Client: The target is an HTH cro/C1-type domain-containing protein: MNEAIKTAIDFVGSQARLGKACGVSQAAVGKWLNGKAKPSPEKVPLIVKATKGLVKNYELRPDLPNLFRKPRSAA

The starting antibody Fv, its heavy (HC) and light (LC) chains each numbered sequentially, is: VH: EVQLVESGGGLVQPGGSLRLSCAASGFTSDNAYLHWVRQAPGKGLEWVASIRLYNGKTSYADSVKGRFTISADTSKNTAYLQMNSLRAEDTAVYYCARWEGPDVDTDEYYWGQGTLVTVSS VL: DIQMTQSPSSLSASVGDRVTITCRASQSRYVYLAWYQQKPGKAPKLLIYSDSTLASGVPSRFSGSRSGTDFTLTISSLQPEDFATYYCQQDRYSGSFTITFGQGTKVEIK

The two are predicted to dock like this:
């Protein structure tokens, strides 16, 4: 289970609500949650915006550190 | 205009029960959180319980878990706190507070004026 | 659980002074931070939400900031009406939803 995606779902209220905010289906969000798919790079900023910055871009795609750099002060 | 009005407070013996109500008017979000927060005389704020109105999901502070139940009736725009097995340490002013949730542009919290619960022999 | 330490527990200051109140949390991920003012016999009043955003109608002498797990409320020039108790609040969205309040800071005007 993806902790960042679970937090995003809990914050916005449901998988359907997060999907609507990101322009994807509820099923696509379910795949993100269960680790069957990763949010594409263009969807990451939409998730960050939907959570009002609660969830960070580098938490959603830690495998893409060149695109979504974690600030050293966040450690 | 958003308004929250608590009611149901009073004097009760230890081991007794009370049901508090929080009547809401003027809000527009169905995705809000409704909270109960209490303040013992001369003490700080203590969170008690929350309910997410969209899906009915609840959370409780450890100090009240198993004794208090938060619920909501969205058709009446009212939330409740059922308090059972009351103890002297539950004596406090009980506030309801509401956050409209992520679907509105503001993240402001709204508070009622509070209702006093006194648990005493 | 989020553990928070609010400091100082009380302070005395003169009108015009700069006042700083700090909350230090055990963690900073997946939390939403707010600051409240409470006067005797009144419900708490929201001052700051989302770490640094002023609530509607709150004077600009109030400001909030965050550095890692350190959260700061500043009153740039204390006014007589700022005599109150101040609380920080954290809402945690990771795992079960929880809310934690700081212990409070009583601000007394000399």
């Amino acid at each position: 289970m993806n902790e960042a995606i679970k937090t995003a779902i809990d914050f916005v209220g449901s998988q359907a609500r997060l999907g609507k905010a990101c322009g994807v289906s509820q099923a696509a969000v379910g795949k993100w949650l269960n680790g069957k798919a990763k949010p594409s790079p263009e969807k990451v900023p939409l998730i960050v915006k939907a959570t009002k910055g609660l969830v960070k871009n580098y938490e959603l795609r830690p495998d893409l550190p060149n695109l979504f750099r974690k600030p050293r002060s966040a450690a | 205009e958003v308004q929250l009005v608590e009611s149901g407070g009073g004097l009760v013996q230890p081991g007794g029960s009370l049901r508090l109500s929080c009547a809401a008017s003027g809000f527009t979000s169905d995705n809000a959180y409704l909270h109960w927060v209490r303040q013992a005389p001369g003490k700080g704020l203590e969170w008690v319980a929350s309910i997410r109105l969209y899906n009915g999901k609840t959370s409780y502070a450890d100090s009240v878990k198993g004794r208090f139940t938060i619920s909501a009736d969205t058709s009446k725009n009212t939330a409740y706190l059922q308090m059972n097995s009351l103890r002297a340490e539950d004596t406090a002013v009980y506030y309801c507070a509401r956050w409209e949730g992520p679907d509105v542009d503001t993240d402001e919290y709204y508070w009622g004026q509070g209702t006093l619960v006194t648990v005493s022999s | 659980d989020i553990q928070m330490t609010q400091s100082p527990s009380s302070l005395s200051a003169s009108v015009g002074d700069r006042v700083t109140i700090t909350c230090r949390a055990s963690q900073s991920r997946y939390v939403y931070l707010a600051w409240y003012q409470q006067k005797p016999g009144k419900a708490p009043k929201l001052l700051i939400y989302s770490d640094s955003t002023l609530a509607s109608g709150v004077p600009s002498r109030f400001s909030g900031s965050r550095s890692g797990t350190d959260f700061t409320l500043t009153i740039s020039s204390l006014q007589p009406e700022d005599f109150a108790t101040y609380y920080c609040q954290q809402d945690r969205y990771s795992g079960s939803f929880t809310i934690t309040f700081g212990q409070g800071t009583k601000v007394e005007i000399k």

Consultant: All structures here, and the binding outcomes drawn from them, are computed rather than measured.

Client: In the first trial, is predicted binding stronger or weaker with HC p.Arg52Leu?

Consultant: Much weaker. HC Arg52, in CDR-H2, hydrogen-bonds to the backbone of target Asp10, Phe11 and Val12. Leucine's side chain cannot, and no reliable pose emerges, suggesting that the starting design depends on those bonds.

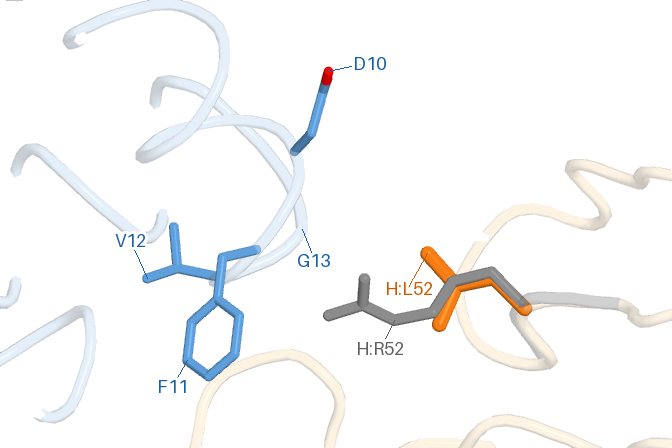
HC p.Arg52Leu is overlaid on the earlier pose, old side chain gray and new orange, with target Asp10 to Gly13 in blue. The close-ups each come from a single predicted structure, whose polar contacts are dashed; the text counts only contacts that most of the models share.

Client: How does HC p.Asp103Ile + LC p.Tyr30Leu + LC p.Tyr32Gly alter recognition?

Consultant: Predicted recognition worsens. HC Asp103 forms a salt bridge with target Arg17, LC Tyr30 rests against target Glu3, Thr7, Val55 and Glu59, and LC Tyr32 grazes target Leu54. Without that charge and both rings the pose is uncertain, and no single substitution can be blamed.

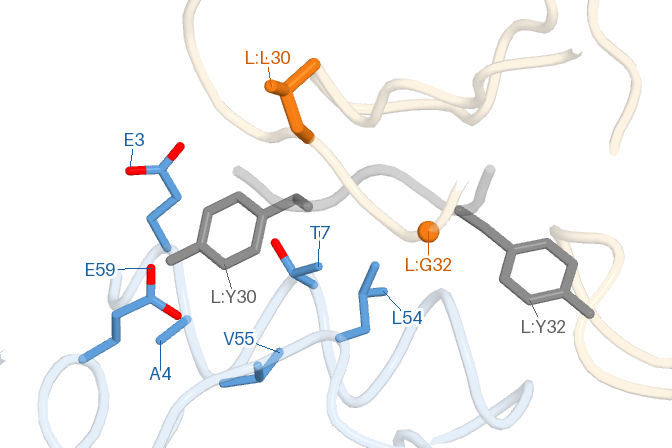
LC p.Tyr30Leu + LC p.Tyr32Gly is overlaid on the earlier pose near target Glu3, Thr7, Leu54 and Val55.

Client: Suppose LC p.Tyr32Leu is introduced alone. What happens?

Consultant: Binding is expected to improve, making this the best design so far. Where tyrosine only brushes target Leu54, this CDR-L1 leucine packs against both Leu54 and Phe11, probably fitting that hydrophobic patch better. The gain comes despite LC Tyr30 leaving target Glu59 and LC Arg66 nearing the similarly charged target Lys56.

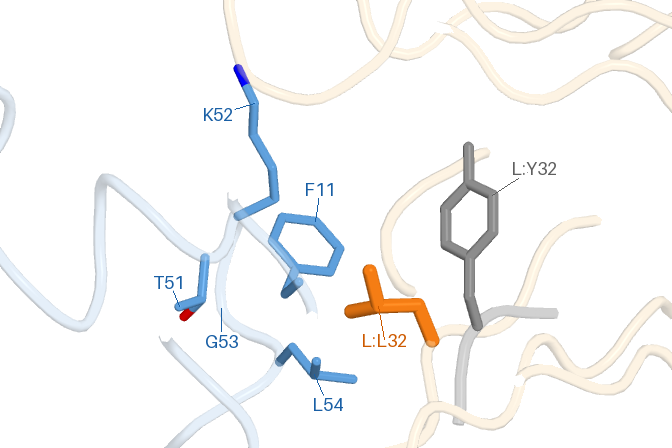
LC p.Tyr32Leu is shown with target Phe11 and Thr51 to Leu54.

Client: Against that new design, what is expected of HC p.Asn31Lys + HC p.Arg52Phe + LC p.Ser50Thr?

Consultant: Greatly impaired binding, with no dependable pose predicted. HC Asn31 bonds to the target backbone at Val12, and HC Arg52 at Asp10 and Phe11, while LC Ser50 skims target Lys52. Losing those bonds may hurt, as may placing lysine near target Arg17.

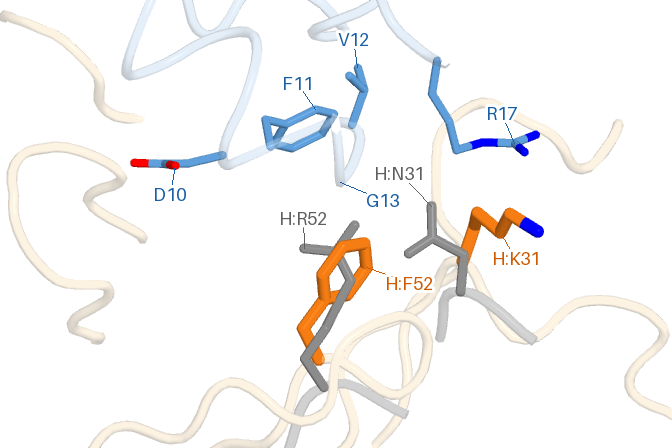
HC p.Asn31Lys + HC p.Arg52Phe is shown with target Asp10 to Gly13 and Arg17.

Client: Stronger or weaker with HC p.Tyr54Arg + HC p.Asp107Gly + LC p.Tyr93Ser?

Consultant: Weaker, by prediction. HC Tyr54 lies against target Gly13 and Arg17, so arginine there brings two positive charges together. Glycine gives up HC Asp107's salt bridge to target Lys52, and serine loses LC Tyr93's packing against target Phe11 and Leu54. Each could contribute.

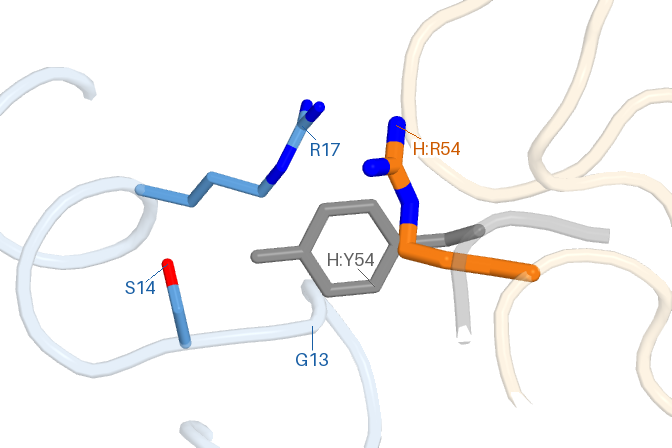
HC p.Tyr54Arg is shown with target Gly13, Ser14 and Arg17.

Client: What does LC p.Tyr30Ser do to recognition?

Consultant: It worsens sharply in the model. The tyrosine covers target Glu3, Ala4, Thr7 and Val55 and hydrogen-bonds to Ala4's backbone. Serine offers just a hydrogen bond to Thr7, apparently a poor exchange for a broad ring.

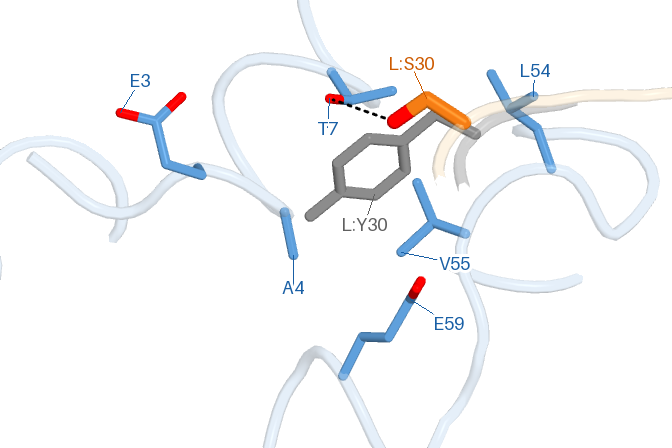
LC p.Tyr30Ser is shown with target Glu3, Ala4, Thr7 and Val55.

Client: What if the binder carries HC p.Arg52Asn + HC p.Trp99Gln + LC p.Arg29Ile?

Consultant: Predicted binding falls steeply. This removes HC Arg52's bonds to the target backbone, HC Trp99's ring against target Phe11 and LC Arg29's salt bridge to target Glu59. The variant cannot be placed reliably, and the effects are inseparable.

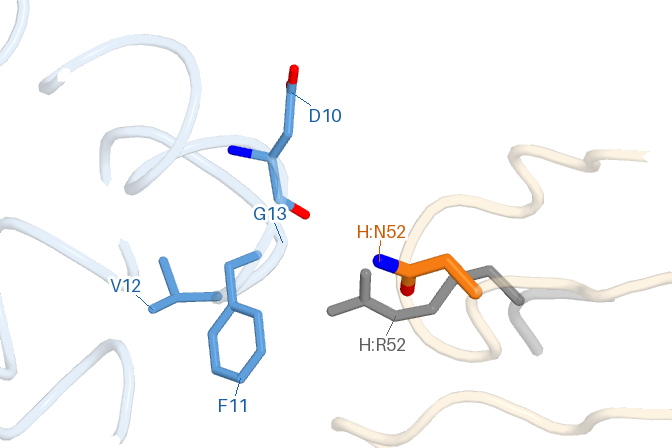
HC p.Arg52Asn is shown with target Asp10 to Gly13.

Client: How does LC p.Tyr30Glu compare with the best design so far?

Consultant: Binding is predicted to be impaired. Like serine, glutamate hydrogen-bonds to target Thr7 but loses the ring's packing, again suggesting that a polar contact is insufficient here.

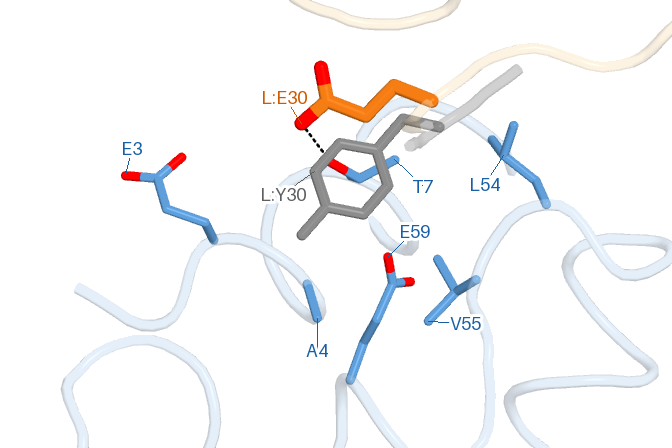
LC p.Tyr30Glu is shown with target Glu3, Ala4, Thr7 and Val55.

Client: Is HC p.Asp103Gln + HC p.Val104Thr + LC p.Leu32Gln stronger or weaker?

Consultant: Weaker, as computed. A backbone hydrogen bond to target Lys52 passes from HC position 104 to 103. LC Gln32 bonds to that lysine's backbone and keeps target Leu54, but loses target Phe11. Reduced hydrophobic packing or the missing HC Asp103 charge could be responsible.

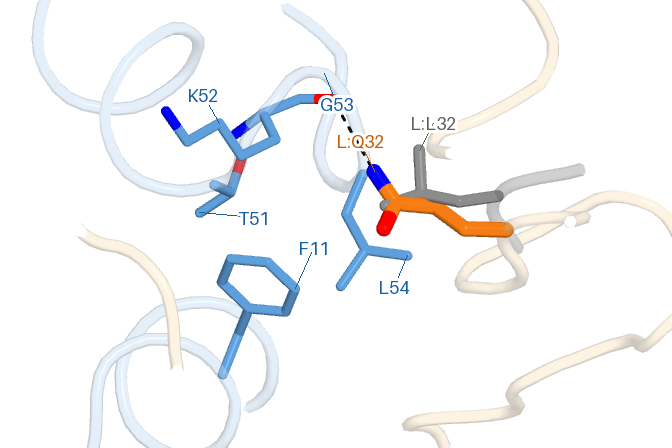
LC p.Leu32Gln is shown with target Phe11, Lys52 and Leu54.

Client: How does recognition respond to HC p.Arg52Lys + HC p.Asp107Arg + LC p.Arg29Ser?

Consultant: It is predicted to worsen greatly, leaving no trustworthy pose. The salt-bridge partners of target Lys52 and Glu59 disappear, and HC Arg107 may repel that lysine. HC Lys52 stays positive but may not reproduce arginine's hydrogen bonds.

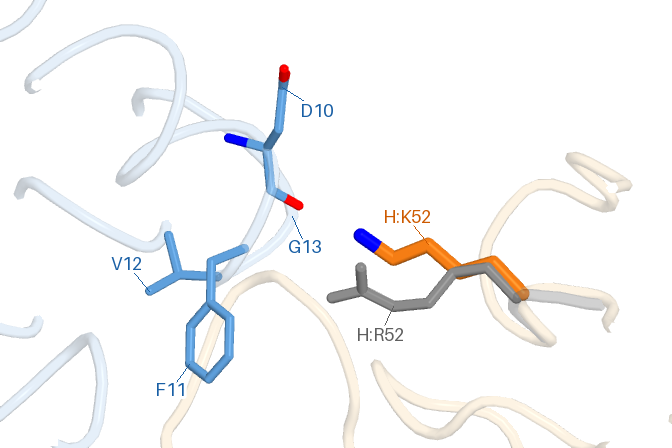
HC p.Arg52Lys is overlaid on the earlier pose near target Asp10 to Gly13.

Client: Suppose HC p.Arg52Leu + HC p.Asp105Leu + LC p.Val31Ser goes in. What follows?

Consultant: Modelled binding improves, and this becomes the best design so far. LC Val31 hardly reaches target Leu54, whereas LC Ser31 uses its backbone to hydrogen-bond with Leu54's backbone and with target Lys56. HC Leu105 has no lasting contact, replacing an aspartate that merely grazes target Lys52.

HC Leu52 only brushes target Asp10 to Gly13, but HC Tyr33 now packs against target Phe11 and bonds to its backbone, while HC Tyr54 bonds to target Ser14. These gains may offset the arginine's bonds and contacts lost by HC Asn31 and Pro102. Since the same leucine alone harms the starting design, context seems decisive, though no substitution earns sole credit.

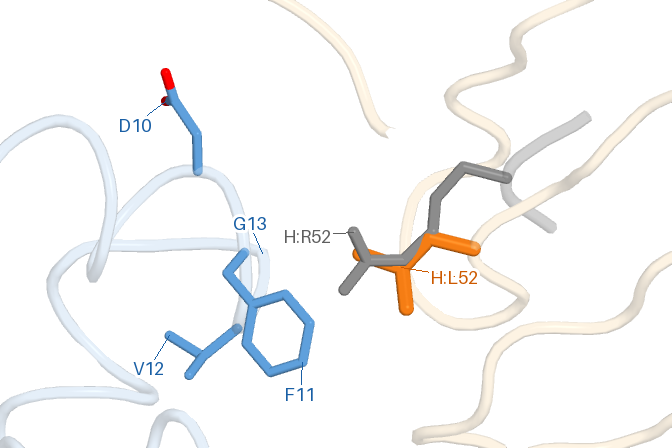
HC p.Arg52Leu is shown with target Asp10 to Gly13.

Client: Relative to this design, what is expected of HC p.Asp103Ser?

Consultant: Severely impaired binding, with no convincing pose predicted. HC Asp103 now only skims target Arg17, so the contacts do not explain so large a drop. Longer-range charge attraction or CDR-H3 shape might.

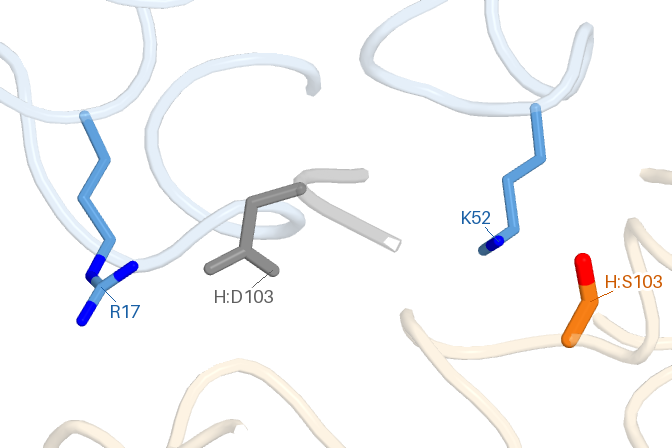
HC p.Asp103Ser is overlaid on the earlier pose near target Arg17 and Lys52.

Client: Stronger or weaker for HC p.Trp99Gln + HC p.Gly101Ile + LC p.Phe97Leu?

Consultant: Much weaker, by prediction. HC Trp99 and LC Phe97 both press against target Phe11, the tryptophan also against target Lys52. Their replacements keep little or no contact. HC Ile101 reaches target Val12, but may itself disturb the loop.

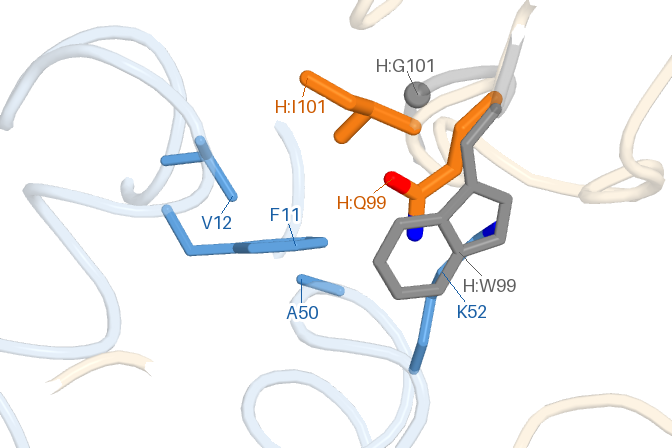
HC p.Trp99Gln + HC p.Gly101Ile is shown with target Phe11, Val12, Ala50 and Lys52.

Client: How does HC p.Pro102Leu + HC p.Leu105Asp + LC p.Ser52Thr affect recognition?

Consultant: Computed recognition worsens. HC Pro102 sits against target Ala50, which leucine only grazes, and LC Tyr30 loses target Leu54. HC Asp105 gains a salt bridge to target Lys49, apparently without compensating. LC position 52 makes no stable contact either way.

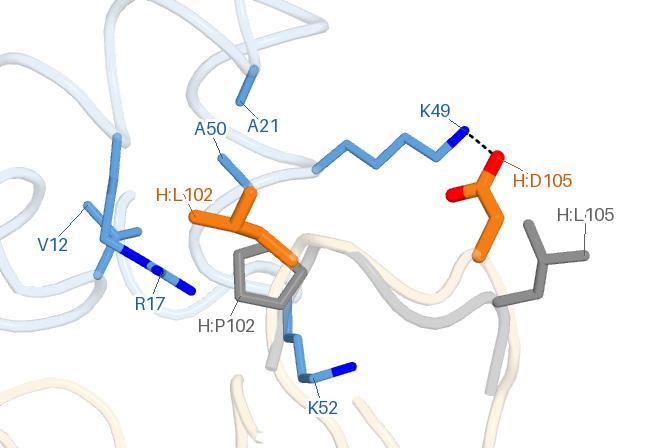
HC p.Pro102Leu + HC p.Leu105Asp is shown with target Val12, Arg17, Lys49 and Ala50.

Client: What would HC p.Asp30Ser + HC p.Leu105Asp + HC p.Glu108Ser do?

Consultant: Binding is expected to weaken greatly. HC Asp30's salt bridge to target Arg17 vanishes, while HC position 108 has no steady contact before or after. Again HC Asp105 pairs with target Lys49 and LC Tyr30 loses target Leu54, so an added salt bridge need not mean a better design.

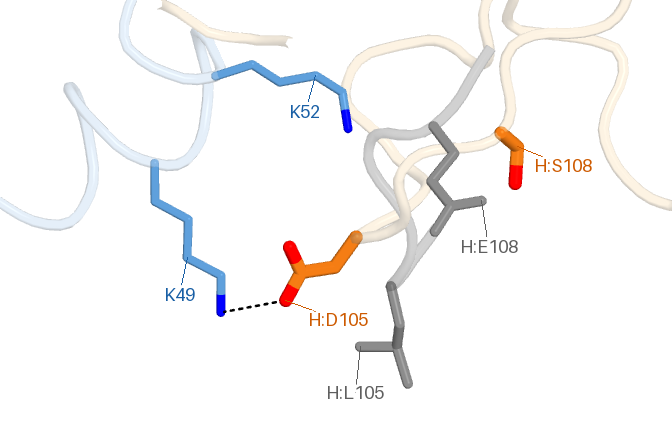
HC p.Leu105Asp + HC p.Glu108Ser is shown with target Lys49 and Lys52.

Client: How does HC p.Tyr33Asp + HC p.Gly101Arg + HC p.Pro102Ile compare with the best design so far?

Consultant: Predicted binding is far poorer. HC Arg101 takes over HC Tyr33's contacts with target Phe11, but HC Asp33 and Ile102 make no lasting contact. The pose shifts, gaining some contacts but breaking hydrogen bonds from HC Asn55, HC Glu100 and LC Ser31, which may explain the decline.

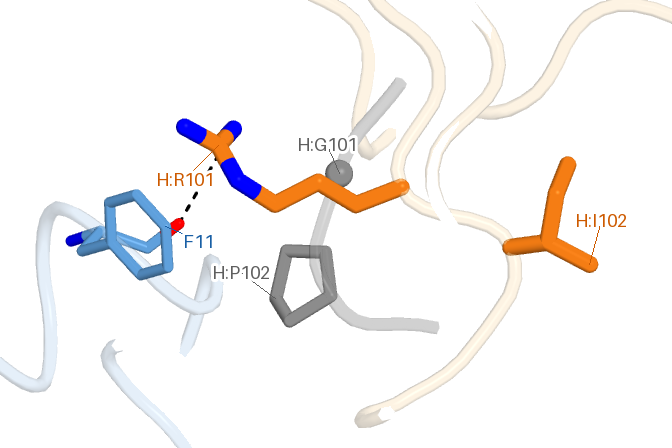
HC p.Gly101Arg + HC p.Pro102Ile is shown near target Phe11, with the old binder overlaid on the new pose.

Client: And HC p.Gly101Ile alone: stronger or weaker?

Consultant: Much weaker in the model. Glycine skims target Lys52, and isoleucine adds only glancing contacts with target Phe11, Val12 and Ala50. The contacts explain little; CDR-H3 may need glycine's small size or backbone freedom.

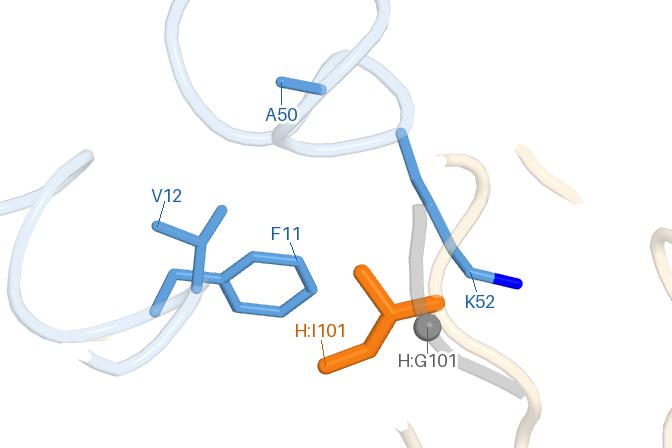
HC p.Gly101Ile is shown with target Phe11, Val12, Ala50 and Lys52.

Client: Which design is best overall?

Consultant: The one carrying HC p.Arg52Leu + HC p.Asp105Leu + LC p.Val31Ser + LC p.Tyr32Leu. It is predicted to bind far better than the start, with moderate confidence in its interface. Its sequence is: VH: EVQLVESGGGLVQPGGSLRLSCAASGFTSDNAYLHWVRQAPGKGLEWVASILLYNGKTSYADSVKGRFTISADTSKNTAYLQMNSLRAEDTAVYYCARWEGPDVLTDEYYWGQGTLVTVSS VL: DIQMTQSPSSLSASVGDRVTITCRASQSRYSLLAWYQQKPGKAPKLLIYSDSTLASGVPSRFSGSRSGTDFTLTISSLQPEDFATYYCQQDRYSGSFTITFGQGTKVEIK

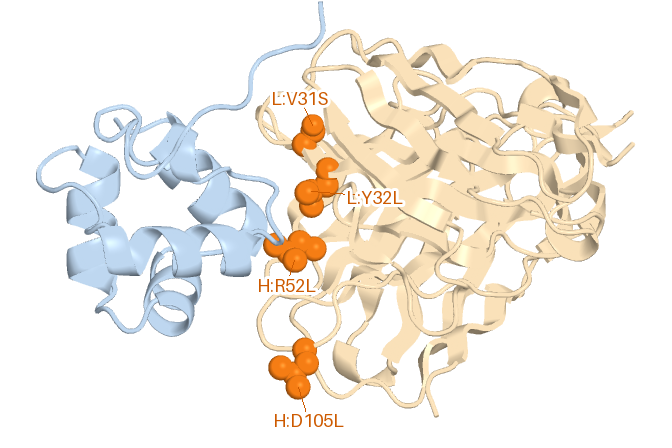
The final complex shows the target in pale blue and the binder in pale orange, with side chains that differ from the start as orange spheres.

Client: What does this target want from a binder?

Consultant: The predictions favor aromatic rings around target Phe11, from HC Tyr33, HC Trp99, LC Tyr93 and LC Phe97, and acidic partners for target Arg17 and Lys52, from HC Asp30 and Asp107. That evidence comes from combined substitutions, as does the case for LC Ser31's backbone bonds. Single substitutions support a broad ring at LC position 30, leucine at LC 32, glycine at HC 101 and aspartate at HC 103.

They disfavor polar replacements for LC Tyr30, bulk at HC 101 and, less certainly, positive charges near target Arg17 or Lys52. HC Arg52 appears replaceable only when other contacts make up for its bonds to the target backbone.